Side-chain substitutions in a nanobody against an archaeal peroxiredoxin

The starting design is a 126-residue nanobody that rests its CDR2 and CDR3 loops against helices and an adjoining loop of an archaeal peroxiredoxin. Every structure and binding outcome here is computed, and none is measured.

Target sequence: MQGGARREEGDDKAQRGEEGKEEGQEVHIVLVSKEASRAYPAFVLALGSVAMGAKCKVYCTMDALEIVKKGGASKITLAGAPSLEKYLKDAIAAGVKVTACGPSKEMLIQMGIRKDTLEEGVEFEDVIGFLNEALPAAKKGGMIVFL

Starting nanobody: QVQLVESGGGLVQAGGSLRLSCAASGRPGLFLIMGWYRQAPGKQRELVAAIKVLATPFYGDFVKGRFTISRGNAKNTVYLQMNSLSVEDTAVYYCAASNNFRAAIAPARPELWDYWGQGTQVTVSS

The two are predicted to dock like this:
Amino acid sequence: MQGGARREEGDDKAQRGEEGKEEGQEVHIVLVSKEASRAYPAFVLALGSVAMGAKCKVYCTMDALEIVKKGGASKITLAGAPSLEKYLKDAIAAGVKVTACGPSKEMLIQMGIRKDTLEEGVEFEDVIGFLNEALPAAKKGGMIVFL
Amino acid sequence: QVQLVESGGGLVQAGGSLRLSCAASGRPGLFLIMGWYRQAPGKQRELVAAIKVLATPFYGDFVKGRFTISRGNAKNTVYLQMNSLSVEDTAVYYCAASNNFRAAIAPARPELWDYWGQGTQVTVSS
Repeated sequence: MQGGARREEGDDKAQRGEEGKEEGQEVHIVLVSKEASRAYPAFVLALGSVAMGAKCKVYCTMDALEIVKKGGASKITLAGAPSLEKYLKDAIAAGVKVTACGPSKEMLIQMGIRKDTLEEGVEFEDVIGFLNEALPAAKKGGMIVFL
Repeated sequence: QVQLVESGGGLVQAGGSLRLSCAASGRPGLFLIMGWYRQAPGKQRELVAAIKVLATPFYGDFVKGRFTISRGNAKNTVYLQMNSLSVEDTAVYYCAASNNFRAAIAPARPELWDYWGQGTQVTVSS
């Protein structure tokens, strides 16, 4: 976020224009809840972020792991809205990276979550993998949002 | 001051097709969600179709694959292609738009939408 533009001539000219906005526009959303009041806004925010040119990740952990099991999001509904499954699939199709925290192997087995039981387009990511991406992005002005 | 202008309504025979257009002005940015509602005399306003940025459309159950919402080129423009029309489709069709989370999450709730057009009449004759 201090684009080394201070040196001036060379490398920083694009960072002030519209091209420069893309480097600082990463949004990382940590989703912990399967409650509709948190899960729906998470995916709306993710879609909106990508529509504005940001790179966006939704990192699902805790209860939100139920959302990314095959069929899990379809069970979460709100009156007047499509099921959460539509929002999840729309987000993935729009280029939102959706990842699932890998809890202990015992919890994965008990929850029935394996790579072949995750929704299409969802990958496992441990917390270190998430931080390896999110911390550099935050130094460049990215956002980390906890829901 | 946002204005939504519908066009394309009119009289059409049953089995025919009609294409409605809506253009929004008065706001330079994108609307998060745009859509179409309809209201027949004596009935409640009901969602026909909605589309969020970068998302697939959402349709009311009565549409049954006959209508298609699409976005135009930039400038907050949406279209509604209506095919296989029947007398039951006779109604005033309203364009709607919003940037609030509530409408984007629950588009079938008309009270949550921020902006409405004046409506365009569609009349289907037998």

Numbering runs sequentially along each chain, without an antibody scheme, and all substitutions are in the binder. In CDR2, K52 lies against target Y87, V53 and L54 cover the area around target A51, and T56 hydrogen-bonds to target K86 and D90. In CDR3, F101 meets target V44 and L45, I105 meets target Y40 and P41, and A108 forms a backbone hydrogen bond with target G80.

Carrying R109L, the binder is predicted to attach less firmly than the starting design, which is retained. R109 in CDR3 only grazes target A79 and G80, and the leucine variant cannot be placed reliably. A charged side chain may suit this peripheral position better than a hydrophobic one.

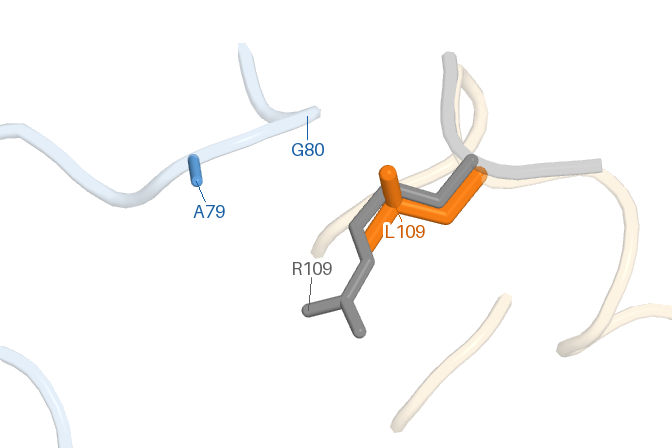
R109L beside target A79 and G80, with the old side chain in gray, the new one in orange and target residues in blue. These views use one predicted model apiece and draw its polar contacts as dashes; some don't hold up in repeat predictions, and the text doesn't count them.

Introducing K52M brings a large improvement in predicted binding. Lysine contacts target Y87, whereas methionine reaches both Y87 and V44. Binder T56 and F101 also gain packing against target D90 and P41, respectively. The likely benefit is the removal of a charge from hydrophobic surroundings. This variant becomes the best design so far.

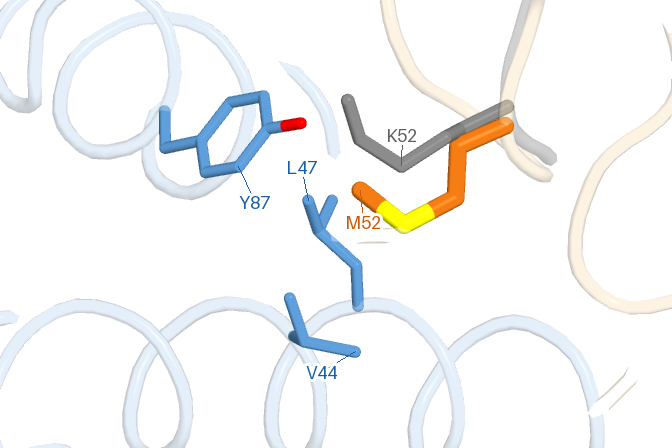
K52M with target V44, L47 and Y87.

A106T is expected to make the binder neither tighter nor looser than the best design so far. Alanine in CDR3 touches target G80, and threonine extends to L78 and A81 in the same loop. The broader contact brings no evident advantage, so alanine stays.

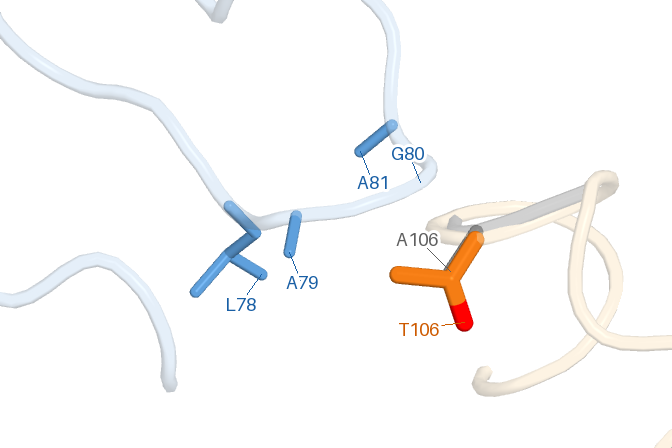
A106T with target L78, A79, G80 and A81.

With P57A, the binder is predicted to hold the target far less firmly. P57 in CDR2 scarcely reaches target K86, yet the alanine variant has no dependable pose. Proline restricts the backbone and may hold neighboring binder T56 in position for its hydrogen bonds. It is retained.

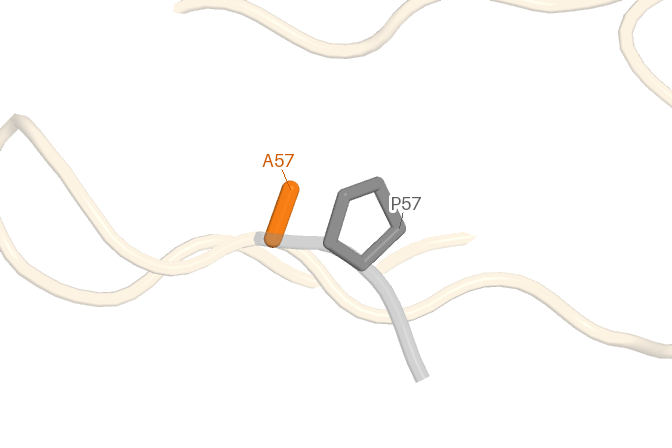
Close-up of P57A in the binder.

Introducing T56R produces no appreciable shift in modelled binding. Arginine preserves the backbone hydrogen bonds to target K86 and D90, but trades threonine's side-chain hydrogen bonds for a salt bridge with D90 and packing against K86. Binder P107 also loses contact with target P82. Gains and losses plausibly cancel, and T56 remains.

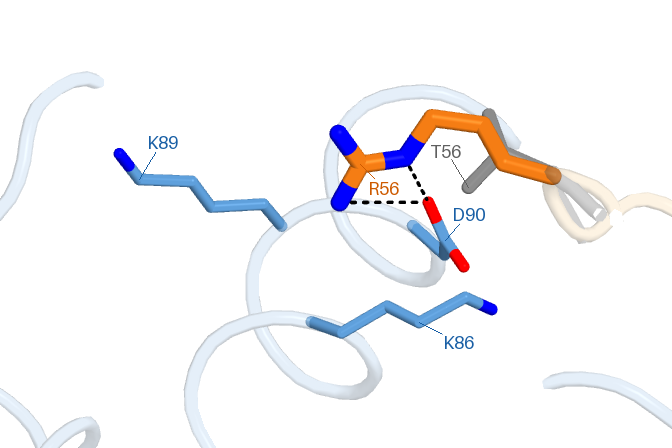
T56R with target K86, K89 and D90.

I105L makes for a far looser predicted binder than the best design so far and is dropped. Isoleucine in CDR3 sits against target Y40 and P41, while leucine yields no reliable placement. The two are equal in size and similarly hydrophobic, which suggests that the site is sensitive to where the side chain branches.

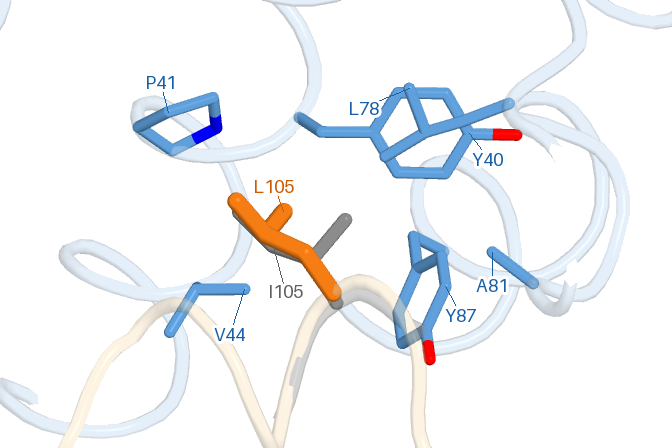
I105L with target Y40, P41, V44, L78, A81 and Y87.

Carrying F101L, the binder is expected to attach more firmly. Phenylalanine spans target P41, V44 and L45. Leucine keeps P41 and V44 but gives up L45, and binder P107 loses its contact with target P82. A smaller, more adaptable hydrophobic side chain may fit this helix more comfortably despite touching less of it. F101L joins K52M in the best design so far.

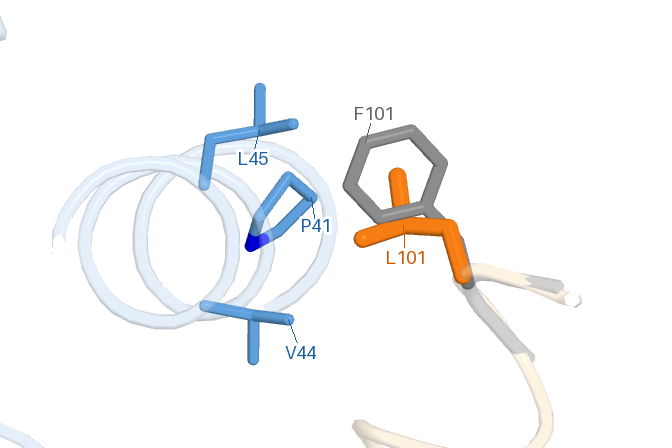
F101L with target P41, V44 and L45.

Introducing A106M leaves computed binding about the same. Methionine adds target L78 to alanine's contact with G80, and binder P107 regains target P82. As with threonine, reaching further along this target loop appears to offer little, and the substitution is not carried forward.

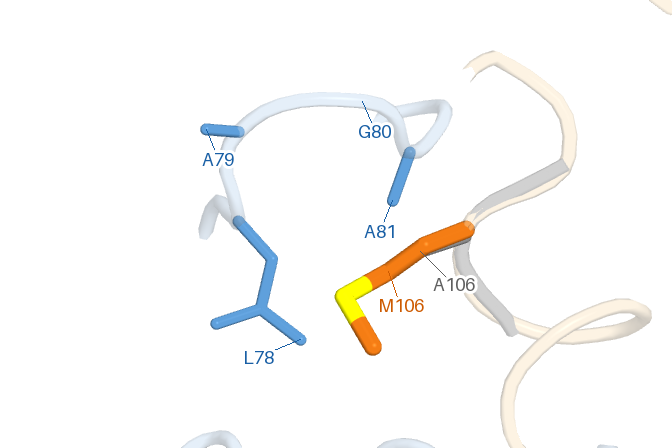
A106M with target L78, A79, G80 and A81.

L32S is predicted to leave the binder about as tight as the best design so far. Leucine in CDR1 only brushes target V44 and G48. Serine makes no persistent contact, and binder L101 loses touch with target P41. Position 32 seems to contribute little in this design, and leucine stays.

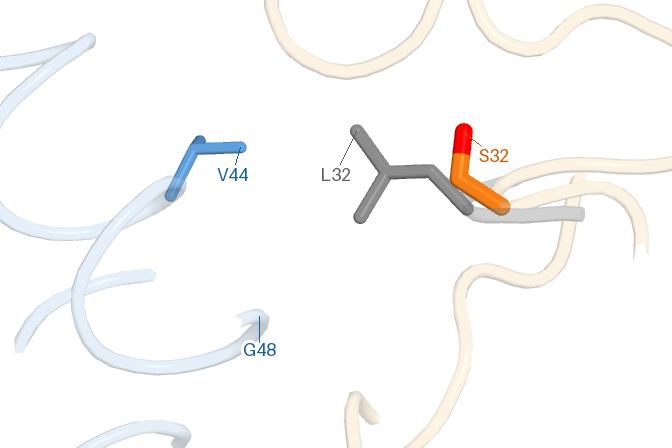
L32S with target V44 and G48.

With L101Y, the modelled binder attaches far less firmly, so leucine is kept. Tyrosine retains target P41 but loses V44, which binder L32 now contacts. Binder A106 and A108 also lose their hold on target G80, including the backbone hydrogen bond from A108. Since phenylalanine is accommodated in earlier designs, the added hydroxyl may be what unsettles CDR3 on this nonpolar surface.

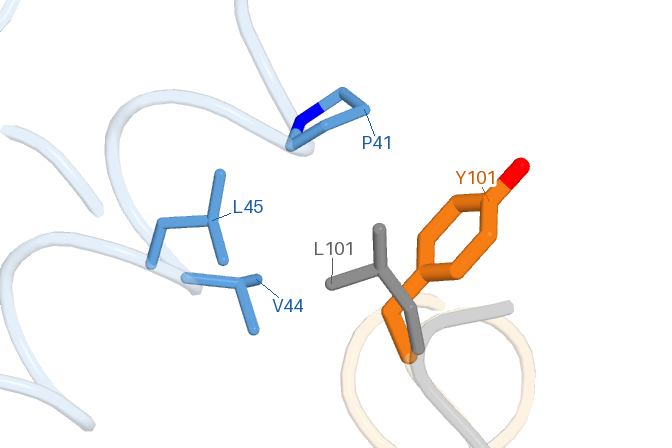
L101Y with target P41, V44 and L45.

Introducing A55N causes a steep decline in predicted binding. Alanine in CDR2 lies against target D90, and the asparagine variant cannot be positioned with confidence. There may be too little room beside the helix for a larger, polar group. A55 is retained.

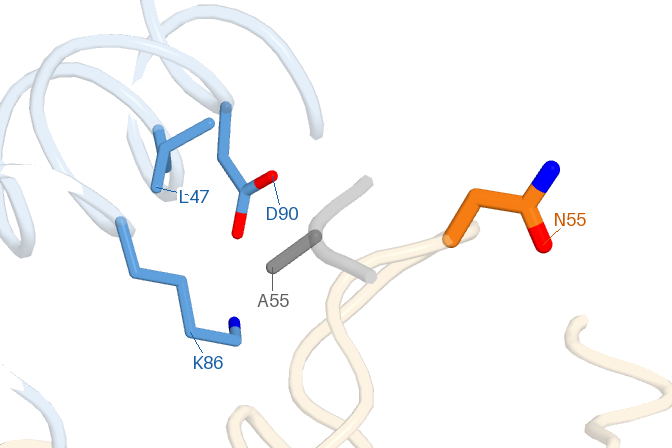
A55N laid onto the earlier design's pose, with target L47, K86 and D90.

I105L, now in the design containing L101, is again predicted to give a far looser binder. Isoleucine here contacts target V44 as well as Y40 and P41, while the leucine variant has no trustworthy pose. The same result in both backgrounds supports a need for isoleucine's shape, and I105 stays.

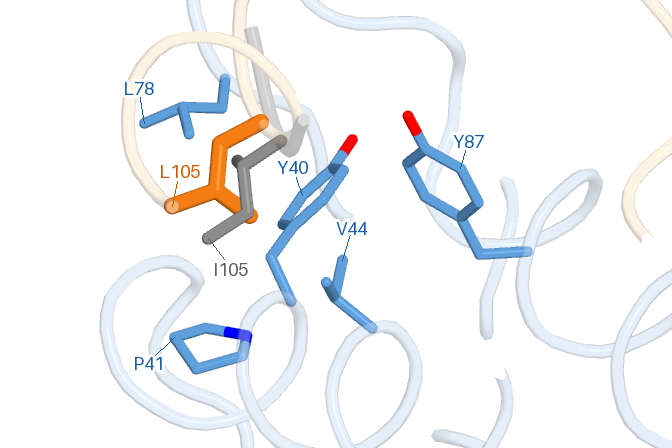
I105L with target Y40, P41, V44, L78 and Y87.

Carrying L101R, the binder is expected to attach much less firmly. Leucine's contacts with target P41 and V44 give way to an uncertain placement. These nonpolar residues offer no partner for arginine's charge, which probably makes it costly to bury. The substitution is discarded.

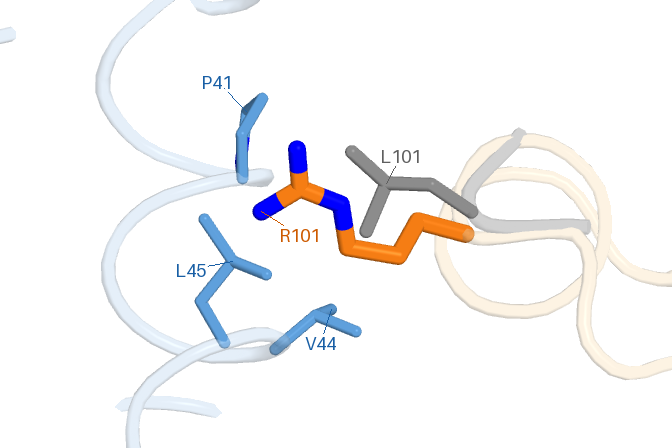
L101R laid onto the earlier design's pose, with target P41, V44 and L45.

Introducing P57V leads to a large decline in computed binding. Where proline only skims target K86, valine makes a backbone hydrogen bond to it, but the binder shifts. Binder L32 and F58 gain target V44 and Y87, respectively, while L54 loses target V50 and A94 and A55 loses target D90. Together with P57A, this suggests that proline maintains the shape of CDR2, and it is kept.

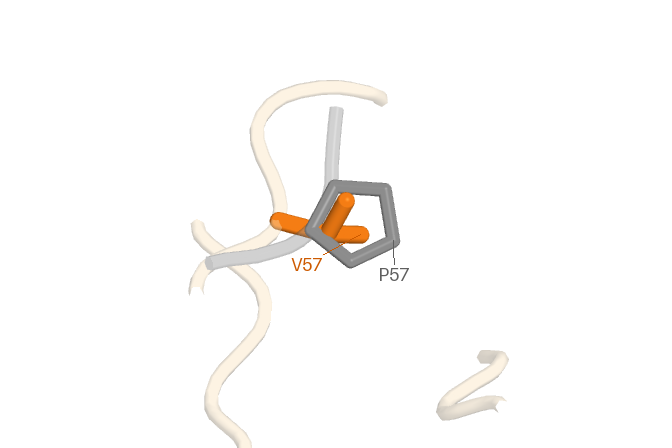
P57V, with the earlier binder laid onto the new pose.

M52V is predicted to make the binder tighter than the best design so far and is carried forward. Valine keeps methionine's contact with target Y87 but no longer reaches V44, which binder L32 takes up. Both side chains avoid lysine's charge, and the compact valine may lose less freedom on binding, although the contacts alone do not explain the gain.

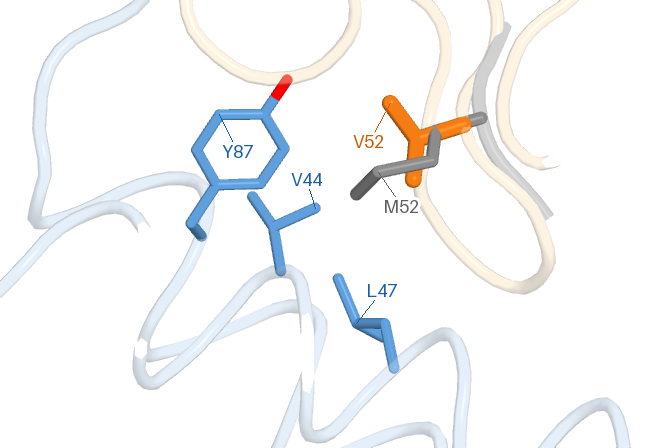
M52V with target V44, L47 and Y87.

With L101V, the binder is predicted to attach far less firmly, and leucine remains. Both side chains touch target P41 and V44, so the contacts do not account for the decline. The shorter valine may fill the space less well.

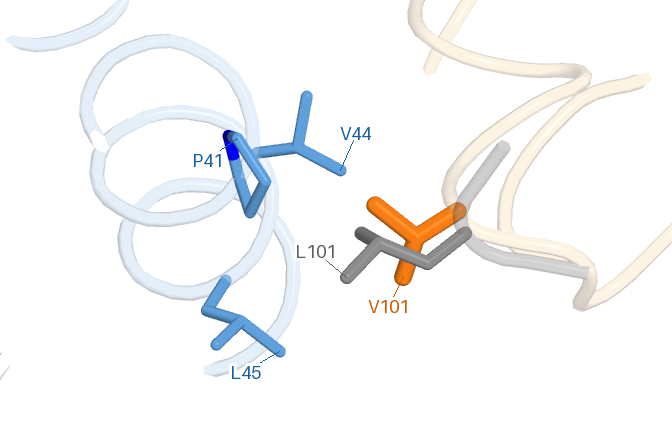
L101V with target P41, V44 and L45.

The best design overall differs from the start by K52V and F101L. Its interface is modelled with confidence, and its predicted binding is far better than that of the starting design.

Final nanobody: QVQLVESGGGLVQAGGSLRLSCAASGRPGLFLIMGWYRQAPGKQRELVAAIVVLATPFYGDFVKGRFTISRGNAKNTVYLQMNSLSVEDTAVYYCAASNNLRAAIAPARPELWDYWGQGTQVTVSS

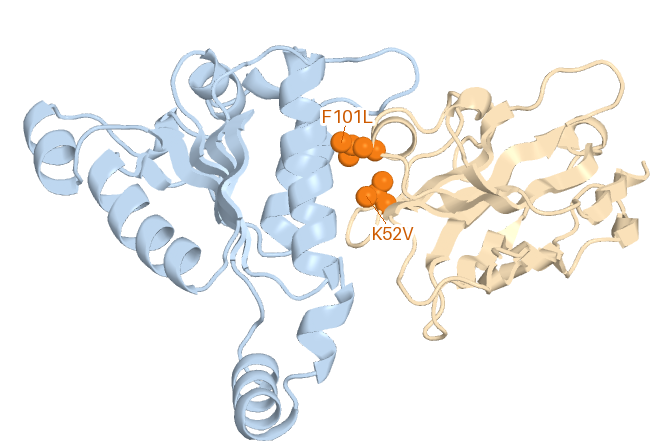
The whole final complex, with the target in pale blue, the binder in pale orange and the side chains changed by K52V and F101L as orange spheres.

The predictions favor aliphatic side chains of particular shapes against the target surface formed by Y40, P41, V44 and Y87. At binder position 52, valine ranks above methionine, and methionine far above lysine. Position 101 does best with leucine, followed by phenylalanine, and position 105 prefers isoleucine. Around this core, binder V53 and L54 cover the area around target A51, while hydrogen bonds link T56 to target K86 and D90, A104 to target Y87, and A108 to target G80. CDR2 is best served by a small alanine at 55 and proline at 57, even though the proline hardly meets the target.

The predictions disfavor a positive charge at binder position 52 or 101, tyrosine or valine at 101, asparagine at 55, and leucine at 105 or 109. Positions 32, 56 and 106 tolerate the substitutions tried without benefiting from them, so side-chain fit appears to matter more to this target than added contact.